# A Helical Minibinder on Ribose-Phosphate Diphosphokinase

The surface covered by this binder was mostly helical, with a few adjoining loops, and mixed nonpolar patches with charged side chains. It belonged to ribose-phosphate diphosphokinase from a diatom (Bacillariophyta), represented by a sequence that may be a single domain. All structures here were computed, and every verdict on binding is a prediction from a modeled interface, not a measurement.

Target sequence: MVPVPVAAAYFHEEMCEMKPPEGWQPKHSKDFYYPKVTVVASHEGQVARATQFRDVIRRLSHQDVELAFISKTKLKTGDRTYIPDVVGNVEGRKCILVDDIVNTGTTLQTNVSRLSELGADGIYAWSTHGVFGPPGSVKTIDKIDAIEGLQYLLISNSIMNSSKLPPKIRQLNIAPLMAEAIARALHNQPISGILNLEEMRGIERYDG

Starting binder, 67 residues: MSFEEFLKSPEGQLILQLLTLQQFYQEKFERIIENAKDEEEKEKKLSRAYSSYLETAKIFLEEYRNQ

Predicted structure:
Amino acid sequence: MVPVPVAAAYFHEEMCEMKPPEGWQPKHSKDFYYPKVTVVASHEGQVARATQFRDVIRRLSHQDVELAFISKTKLKTGDRTYIPDVVGNVEGRKCILVDDIVNTGTTLQTNVSRLSELGADGIYAWSTHGVFGPPGSVKTIDKIDAIEGLQYLLISNSIMNSSKLPPKIRQLNIAPLMAEAIARALHNQPISGILNLEEMRGIERYDG
Amino acid sequence: MSFEEFLKSPEGQLILQLLTLQQFYQEKFERIIENAKDEEEKEKKLSRAYSSYLETAKIFLEEYRNQ
């Protein structure tokens, strides 16, 4: 299960750091500025995931975070592109596109362009998996980095050369945490000497 | 239990999520401490961020309990 709450917390923290517009005043001394946010399902199949994402941000921010989705409307005749139909409020709002896979970036580019046309005030994306086409295509990564109107894409999977990611692609680093999760599971399940001896020997092999 | 079996288990998913969250917020807390202009701003930002951290962790625990 990809961690929707962690990705939602990532973007929530980004929203908490937005600079307030001129004239904004807190109602209470502890209040922080929080922008208007819409979570956008990249297609109808992502509405449940986007709803979960929106609900986490609502819970964290105590704000009325809205939901929108992009409909698969018919393609323009003769050129293989489609014109996304957006259902929901995006004008003047920070928009977070939610999808589970980004491959070539073409859909992302089209969706970002459409949200920009509709007046979104900053466009972000989250994808569970950044495939970026076979064979780890540098062209796809550069294409995504060049998308006008995109603030950044956050990916949750581990990619081999993550140090080569351009500024508009950010990664949640999960791999070191997998190793620590294994260590904590072994530490927290002390079927005493016998289990510990067998697992210590397994750990030694694993380190090699 | 294999590493892949662990990752698919409810316990493995919970631990992975909590560790990911902890790492993310630890970096956030450190940046707030380093960058805050005074003690009042530091306390305000840390309190808000810590509340978000705890609330996110509660979501993980609730999902684990309800599986």
């Amino acid at each position: 299960m990809v961690p929707v709450p962690v990705a939602a917390a990532y973007f929530h923290e980004e929203m908490c750091e937005m600079k307030p517009p001129e004239g904004w005043q807190p109602k209470h001394s502890k209040d922080f500025y929080y922008p208007k946010v819409t979570v956008v399902a990249s297609h109808e199949g992502q509405v449940a995931r986007a709803t979960q994402f929106r609900d986490v941000i609502r819970r964290l921010s105590h704000q009325d975070v809205e939901l929108a989705f992009i409909s698969k409307t018919k393609l323009k005749t003769g050129d293989r592109t489609y014109i996304p139909d957006v259902v929901g409020n995006v004008e003047g709002r920070k928009c977070i596109l939610v999808d589970d896979i980004v491959n070539t970036g073409t859909t992302l580019q089209t969706n970002v362009s459409r949200l920009s046309e509709l007046g979104a005030d900053g466009i972000y994306a989250w994808s569970t998996h950044g495939v970026f086409g076979p064979p780890g295509s540098v062209k796809t990564i550069d294409k995504i980095d060049a998308i006008e109107g995109l603030q950044y894409l956050l990916i949750s999977n581990s990619i081999m050369n993550s140090s080569k990611l351009p500024p508009k692609i950010r990664q949640l680093n999960i791999a070191p945490l997998m190793a620590e999760a294994i260590a904590r599971a072994l530490h927290n399940q002390p079927i005493s000497g016998i289990l510990n001896l067998e697992e210590m020997r397994g750990i030694e092999r694993y380190d090699g | 239990m294999s590493f892949e079996e662990f990752l698919k288990s409810p316990e493995g998913q919970l631990i992975l999520q909590l560790l990911t969250l902890q790492q993310f917020y630890q970096e956030k807390f450190e940046r707030i401490i380093e960058n805050a202009k005074d003690e009042e701003e530091k306390e305000k930002k840390l309190s808000r961020a810590y509340s978000s951290y705890l609330e996110t962790a509660k979501i993980f625990l609730e999902e684990y309990r309800n599986q």

Each variant was made from the best design so far, called the baseline, and compared with it.

## The contact faces of helices 2 and 3

The variant with R48->N and E62->K was predicted to bind far more weakly than the baseline. On binder helix 3, R48 had formed a salt bridge with target E13 and rested against C16 and F32, while E62 had paired with target R59. The variant could not be placed reliably on the target. Asparagine is short and uncharged, and lysine would repel a nearby arginine, so either edit could have been responsible.

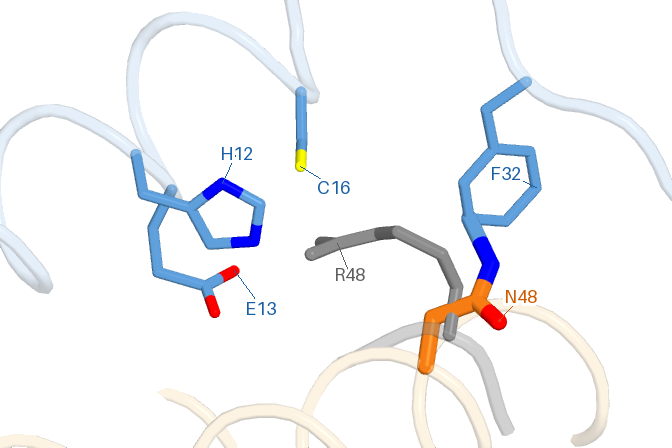
Binder edit R48->N near target H12, E13, C16 and F32, with the old side chain gray, the new one orange and target residues blue. Dashes in these pictures mark polar contacts in a single prediction; the description keeps to bonds found in a majority of the models.

With Q13->L and E55->D, the binder was expected to hold the target less tightly. Binder Q13 had only grazed target M1, and leucine found no lasting partner. Binder E55 had lain against target R59 and L60, forming a salt bridge with R59, whereas aspartate merely brushed L60. Although it kept the charge, aspartate is one methylene shorter and probably lacked the reach.

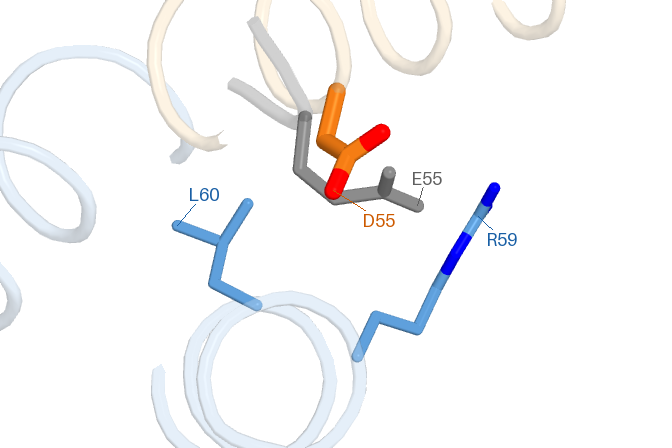
Binder edit E55->D beside target R59 and L60.

L19->Q with E55->D yielded a binder predicted to grip less firmly. On binder helix 2, L19 had nestled against target L177 and A181, but the polar glutamine only skimmed A175, P176 and M178. Binder D55 again missed the salt bridge. The binder shifted and gained contacts elsewhere, apparently too little compensation. The aspartate was suspect in both variants that carried it, though never tested alone.

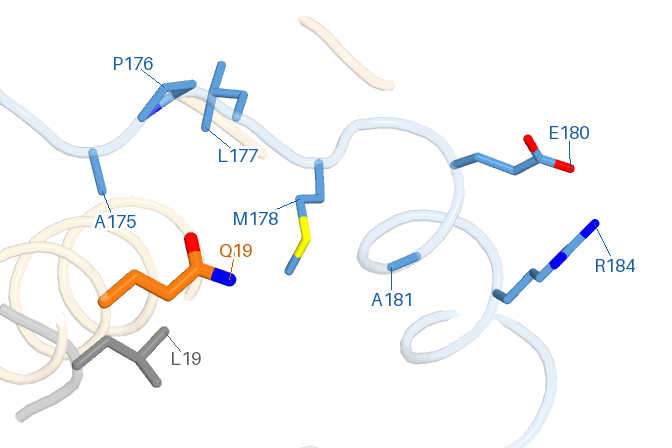
Binder edit L19->Q near target A175, P176, L177, M178 and A181.

Together, F24->Y and Y25->R strongly disfavored binding in the model. Binder F24 had sat against target A9, Y10 and E13, and Y25 had hydrogen-bonded to E13. No dependable arrangement emerged for the variant. An added hydroxyl may have suited the largely nonpolar site of F24 poorly, or arginine may have failed to replace the ring of Y25 despite the acid nearby.

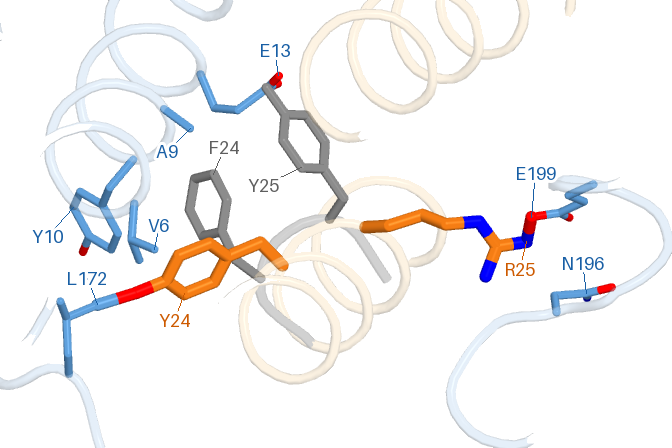
Binder edits F24->Y and Y25->R near target V6, A9, Y10 and E13.

Against the baseline, the variant with R48->E and S52->R ranked lower for predicted binding. Binder E48 kept none of the arginine's contacts. R52 gave up the serine's hydrogen bond to target H12 but lay against E13 and C16, forming salt bridges with E13 and E17. The binder moved, and its K44 lost hold of the target loop at S29, K30 and D31. Relocating the positive charge seemed to recover ion pairs at the expense of neighboring contacts.

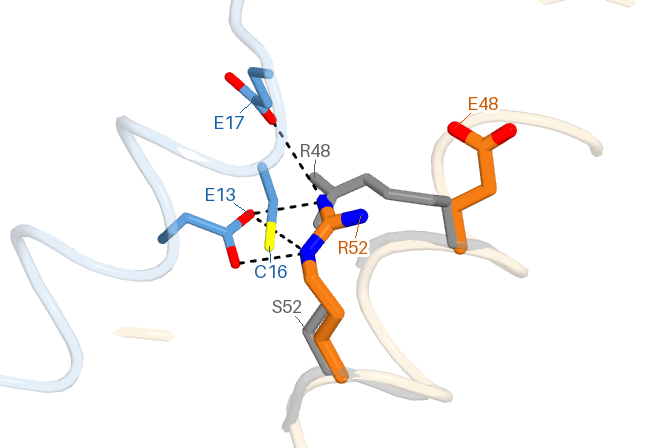
Binder edits S52->R and R48->E near target E13, C16 and E17, with the old binder laid onto the new pose.

The outcome of L19->I with T56->Q was a large predicted loss of binding. Binder L19 had touched target L177 and A181, and T56 had touched P5, but the variant's placement was too uncertain to interpret. Isoleucine branches closer to the backbone than leucine, and glutamine brings a long polar side chain toward proline. Either might have spoiled the fit.

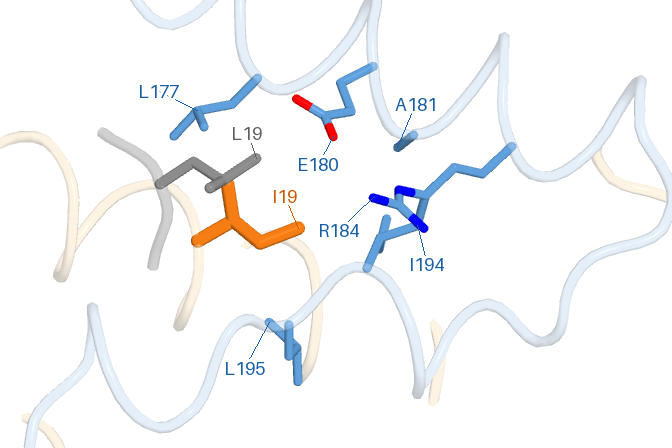
Binder edit L19->I near target L177, E180, A181 and R184.

## Helix 1 and the middle of helix 2

The variant with F3->L and L7->A was predicted to bind about as well as the baseline. On binder helix 1, position 3 exchanged contact with target I182 for contact with E180, and position 7 lost a marginal touch on M178. This end of the binder appeared to tolerate smaller nonpolar side chains.

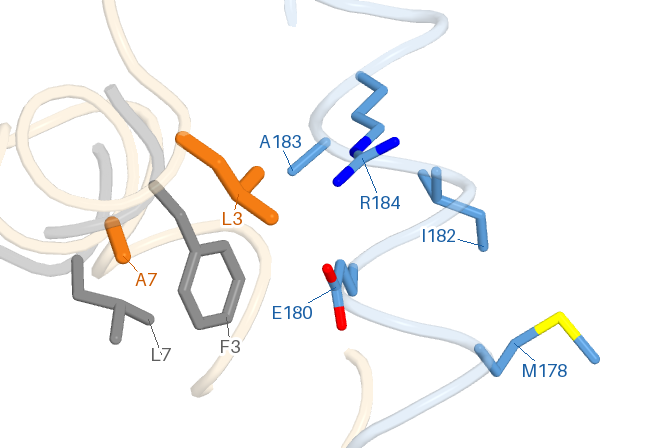
Binder edits F3->L and L7->A near target M178, E180 and I182.

With Q22->S and Q23->L, the expected hold on the target was about as tight as the baseline's. Binder position 22 had no persistent partner before or after, and L23 lost the glutamine's contact with target L177. As the binder shifted, its F3 reached target L186 and its F60 reached P3, perhaps offsetting the loss. The starting design remained the baseline.

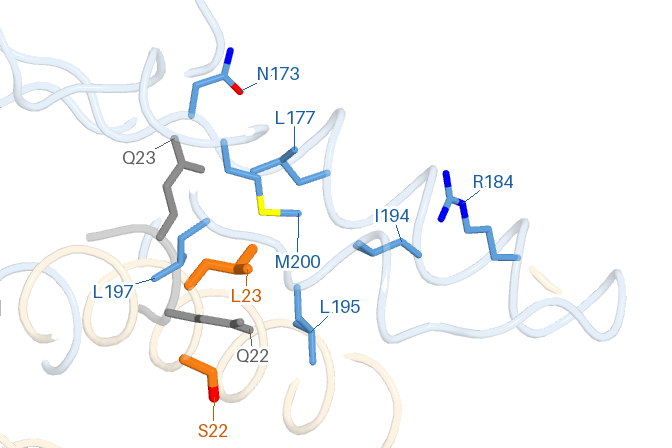
Binder edits Q23->L and Q22->S near target N173, L177 and R184.

## Helix 3 against the target's N-terminal helix

K45->R with T56->L yielded a binder predicted to grip more firmly. Binder K45 had leaned on target F32, whereas R45 formed a salt bridge with E17. Binder T56 had touched only target P5, but L56 also reached A9 and L60. Leucine plausibly filled this nonpolar patch better than the small threonine or the polar glutamine tried earlier, though R45 may share the credit. In the shifted complex, binder R48 exchanged its salt bridge with target E13 for a hydrogen bond to the C16 backbone. Both edits entered the baseline.

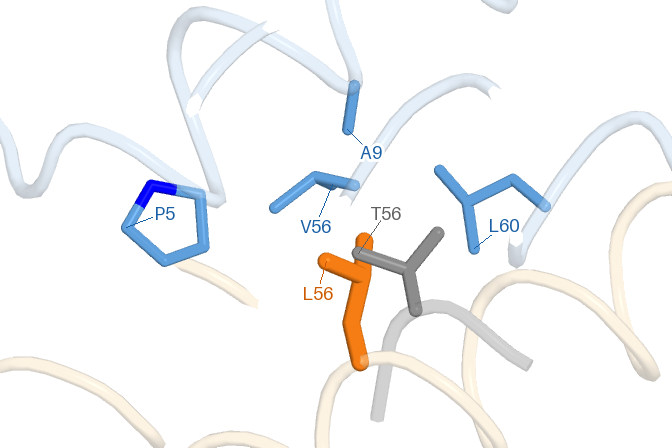
Binder edit T56->L among target P5, A9, V56 and L60.

## Along helix 2

L18->F disfavored binding in the model. Both binder side chains touched target L195, but with phenylalanine present, binder F24 lost contact with target A9. Binder I15 and R48 gained contacts, so the tally offered no clear explanation. The bulkier ring may have disturbed the seating of helix 2.

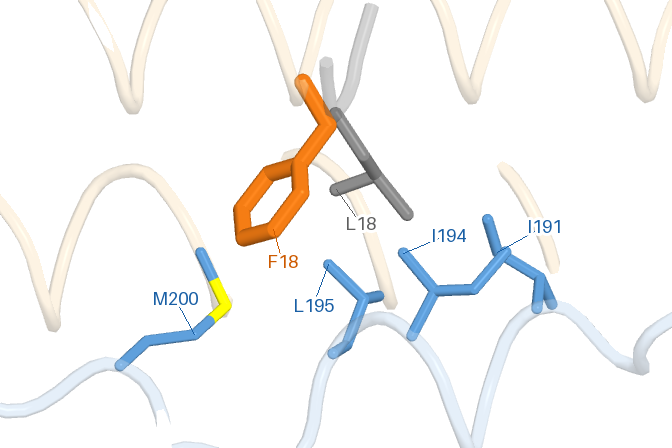
Binder edit L18->F near target I191, I194, L195 and M200.

Compared with the baseline, the Q17->N variant ranked higher for predicted binding. Binder Q17 had rested on target P3, which the shorter asparagine only grazed, and contact with target I191 passed from binder L14 to I15. These small differences did not explain the gain, but it belonged to this single edit, which was carried forward.

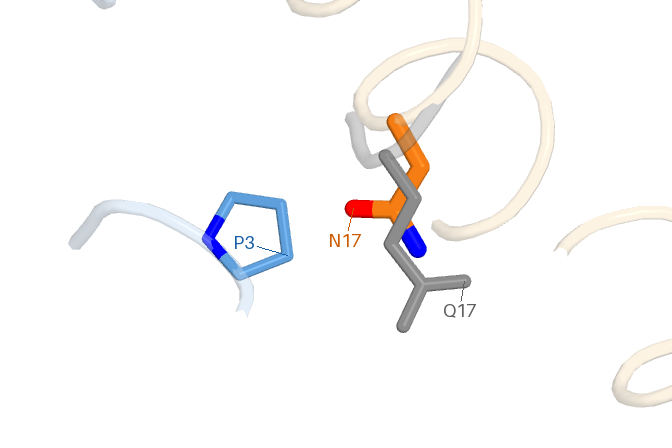
Binder edit Q17->N beside target P3.

The outcome of Q23->V with L61->I was a predicted gain in binding. In the baseline, binder Q23 had hydrogen-bonded to the backbone of target N173 and touched I174. Valine instead settled against A175 and M178. The binder shifted, bringing its L19 onto target A183 and its T20 onto A175 and P176, while its F24 and E55 lost some packing.

Since leucine at position 23 had brought no predicted gain in an earlier background, valine's compact shape may have mattered as well as its nonpolar character. Binder position 61 made no lasting target contact either way, although an indirect effect remained possible. Both edits joined the baseline.

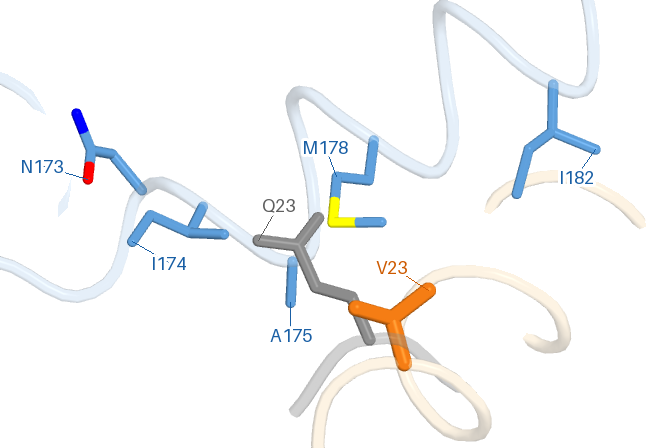
Binder edit Q23->V near target N173, I174, A175 and M178.

The variant with F24->M and Y50->L was predicted to bind far more weakly. Binder F24 now spanned target V6, A9, Y10 and L172, and methionine retained only A9 and Y10. A flexible chain probably covered this patch less well than a flat ring. The binder also shifted, its F3 leaving target A183, R184 and H187. Binder position 50 had no regular target partner, but its edit could have altered the binder's own packing.

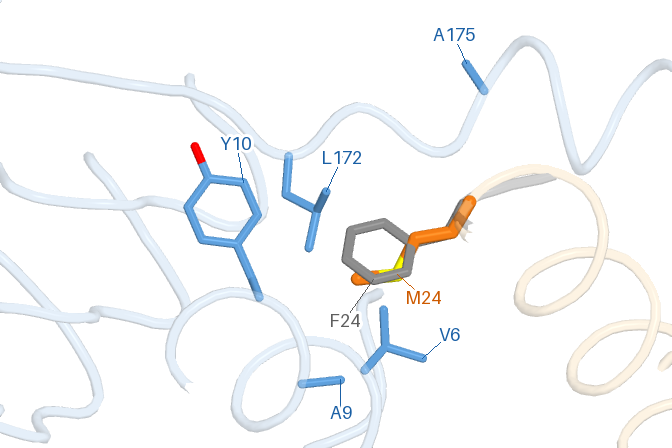
Binder edit F24->M near target V6, A9, Y10 and L172.

With F24->H and K44->F, the binder was expected to hold the target less tightly. Binder H24, smaller and more polar than phenylalanine, kept target V6 and L172 but lost A9 and Y10. Binder F44 still touched target F32, yet lost K30 and could not reproduce the lysine's hydrogen bonds to the backbone of S29 and D31. The binder moved as well, and its S52 parted from target H12. Both edits removed interactions, so neither could take sole blame.

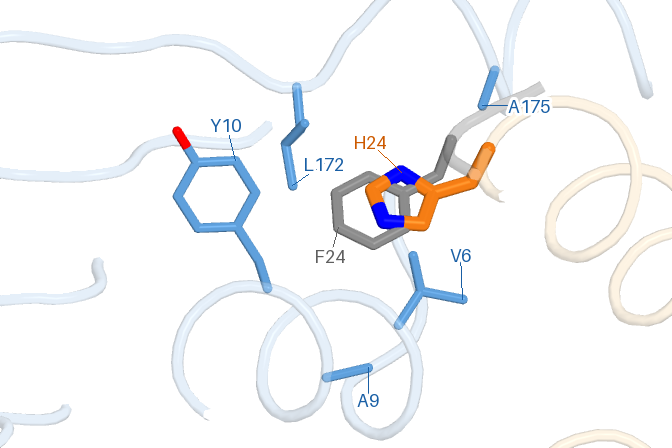
Binder edit F24->H near target V6, A9, Y10 and L172.

L14->I with L21->M yielded a binder predicted to grip less firmly. Binder position 14 traded a faint touch on target M200 for contact with L195, while M21 only brushed target V6, against which leucine had sat snugly. Binder F3 slid from target A183, R184 and H187 to I182. Even edits that preserved nonpolar character seemed able to unsettle the fit.

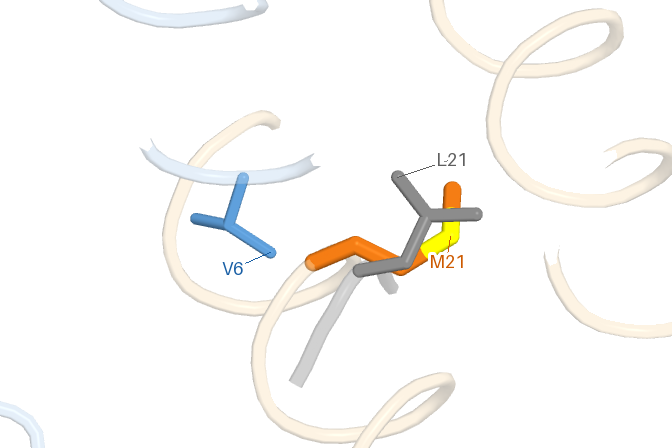
Binder edit L21->M beside target V6.

## Helix 3 beside the target's charged residues

L54->I with E55->R strongly disfavored binding in the model, despite several new contacts. Binder I54 reached target I203 and Y206, which leucine had not. Binder R55 touched target L60 and H62, hydrogen-bonding to H62 and the backbone of L60 and G208. However, the glutamate's salt bridge with target R59 was gone, and the binder shifted, again displacing its F3. As with aspartate at position 55, the missing ion pair was a plausible cost.

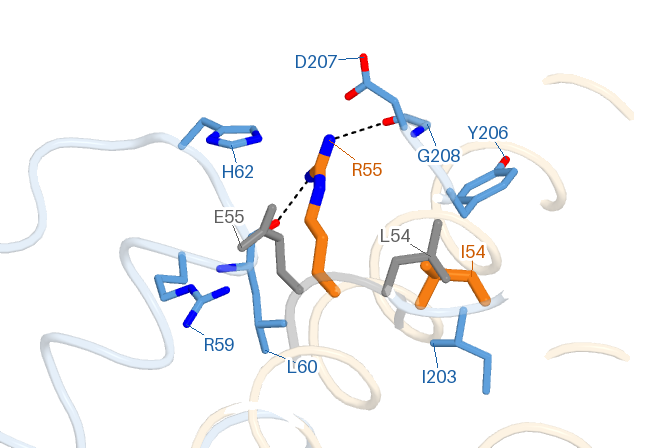
Binder edits E55->R and L54->I near target R59, L60, H62, I203, Y206 and G208.

Measured against the baseline in the model, the variant with I15->L and R48->I ranked far lower for predicted binding. Binder L15 lost the isoleucine's contact with target L195. Binder I48 kept target F32 but lost both the packing and the backbone hydrogen bond at C16, and binder F3 was displaced once more. Like asparagine and glutamate, isoleucine lacks arginine's combination of length and hydrogen-bonding tip, although each had been tried alongside another edit.

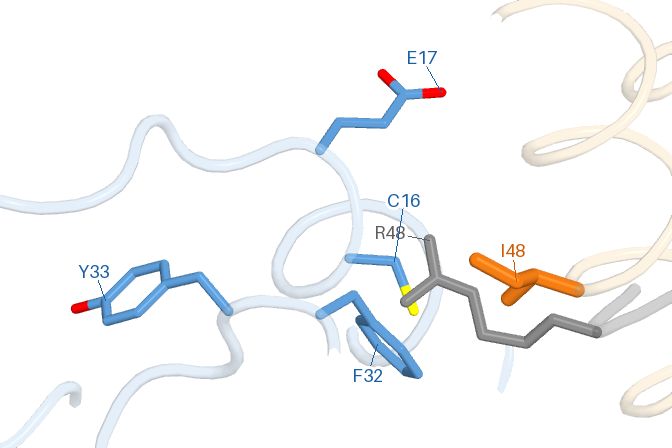
Binder edit R48->I near target C16, E17, F32 and Y33.

## The whole interface

The best design carried Q17->N, Q23->V, K45->R, T56->L and L61->I. It was predicted to bind far better than the starting design, with a confidently modeled interface.

Final binder: MSFEEFLKSPEGQLILNLLTLQVFYQEKFERIIENAKDEEEKEKRLSRAYSSYLELAKIFIEEYRNQ

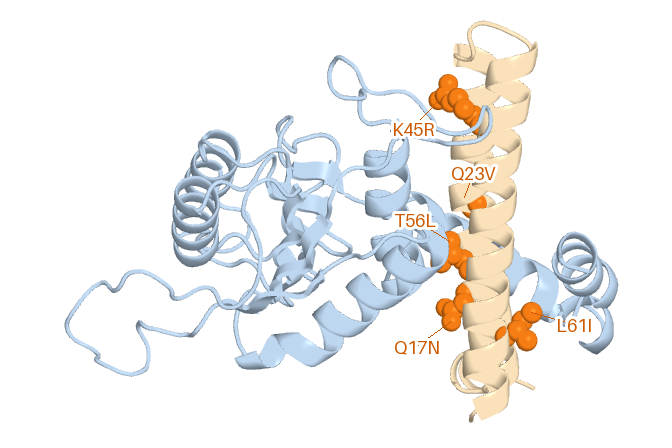
The final complex, with the target pale blue, the binder pale orange and side chains that differ from the start as orange spheres.

The predictions favored closely fitted nonpolar side chains over the target's N-terminal helix: binder F24 across target V6, A9, Y10 and L172, binder L21 on V6, and binder L56 against P5, A9 and L60, supported by binder I59 and F60. Along the target helix from A175 to H187, they favored leucine at binder position 19 and compact valine at 23, with F3 covering the far end. Binder I15 and L18 met target L195 and M200, and asparagine was preferred to glutamine at binder position 17.

Around these patches, the predictions favored complementary charges with enough reach. Binder K28 and R45 faced the acidic patch of target E13 and E17, binder E55 and E62 paired with target R59, and binder K44 and R48 bonded to target backbone. Binder Y25 and S52 added hydrogen bonds to target E13 and H12.

Most edits came in pairs, so individual lessons remained inferences. With that caution, the predictions argued against shortening or reversing those charged side chains, placing glutamine at binder position 19 or 56, enlarging L18, or replacing F24. Extra contacts did not reliably improve predicted binding when established ones were given up.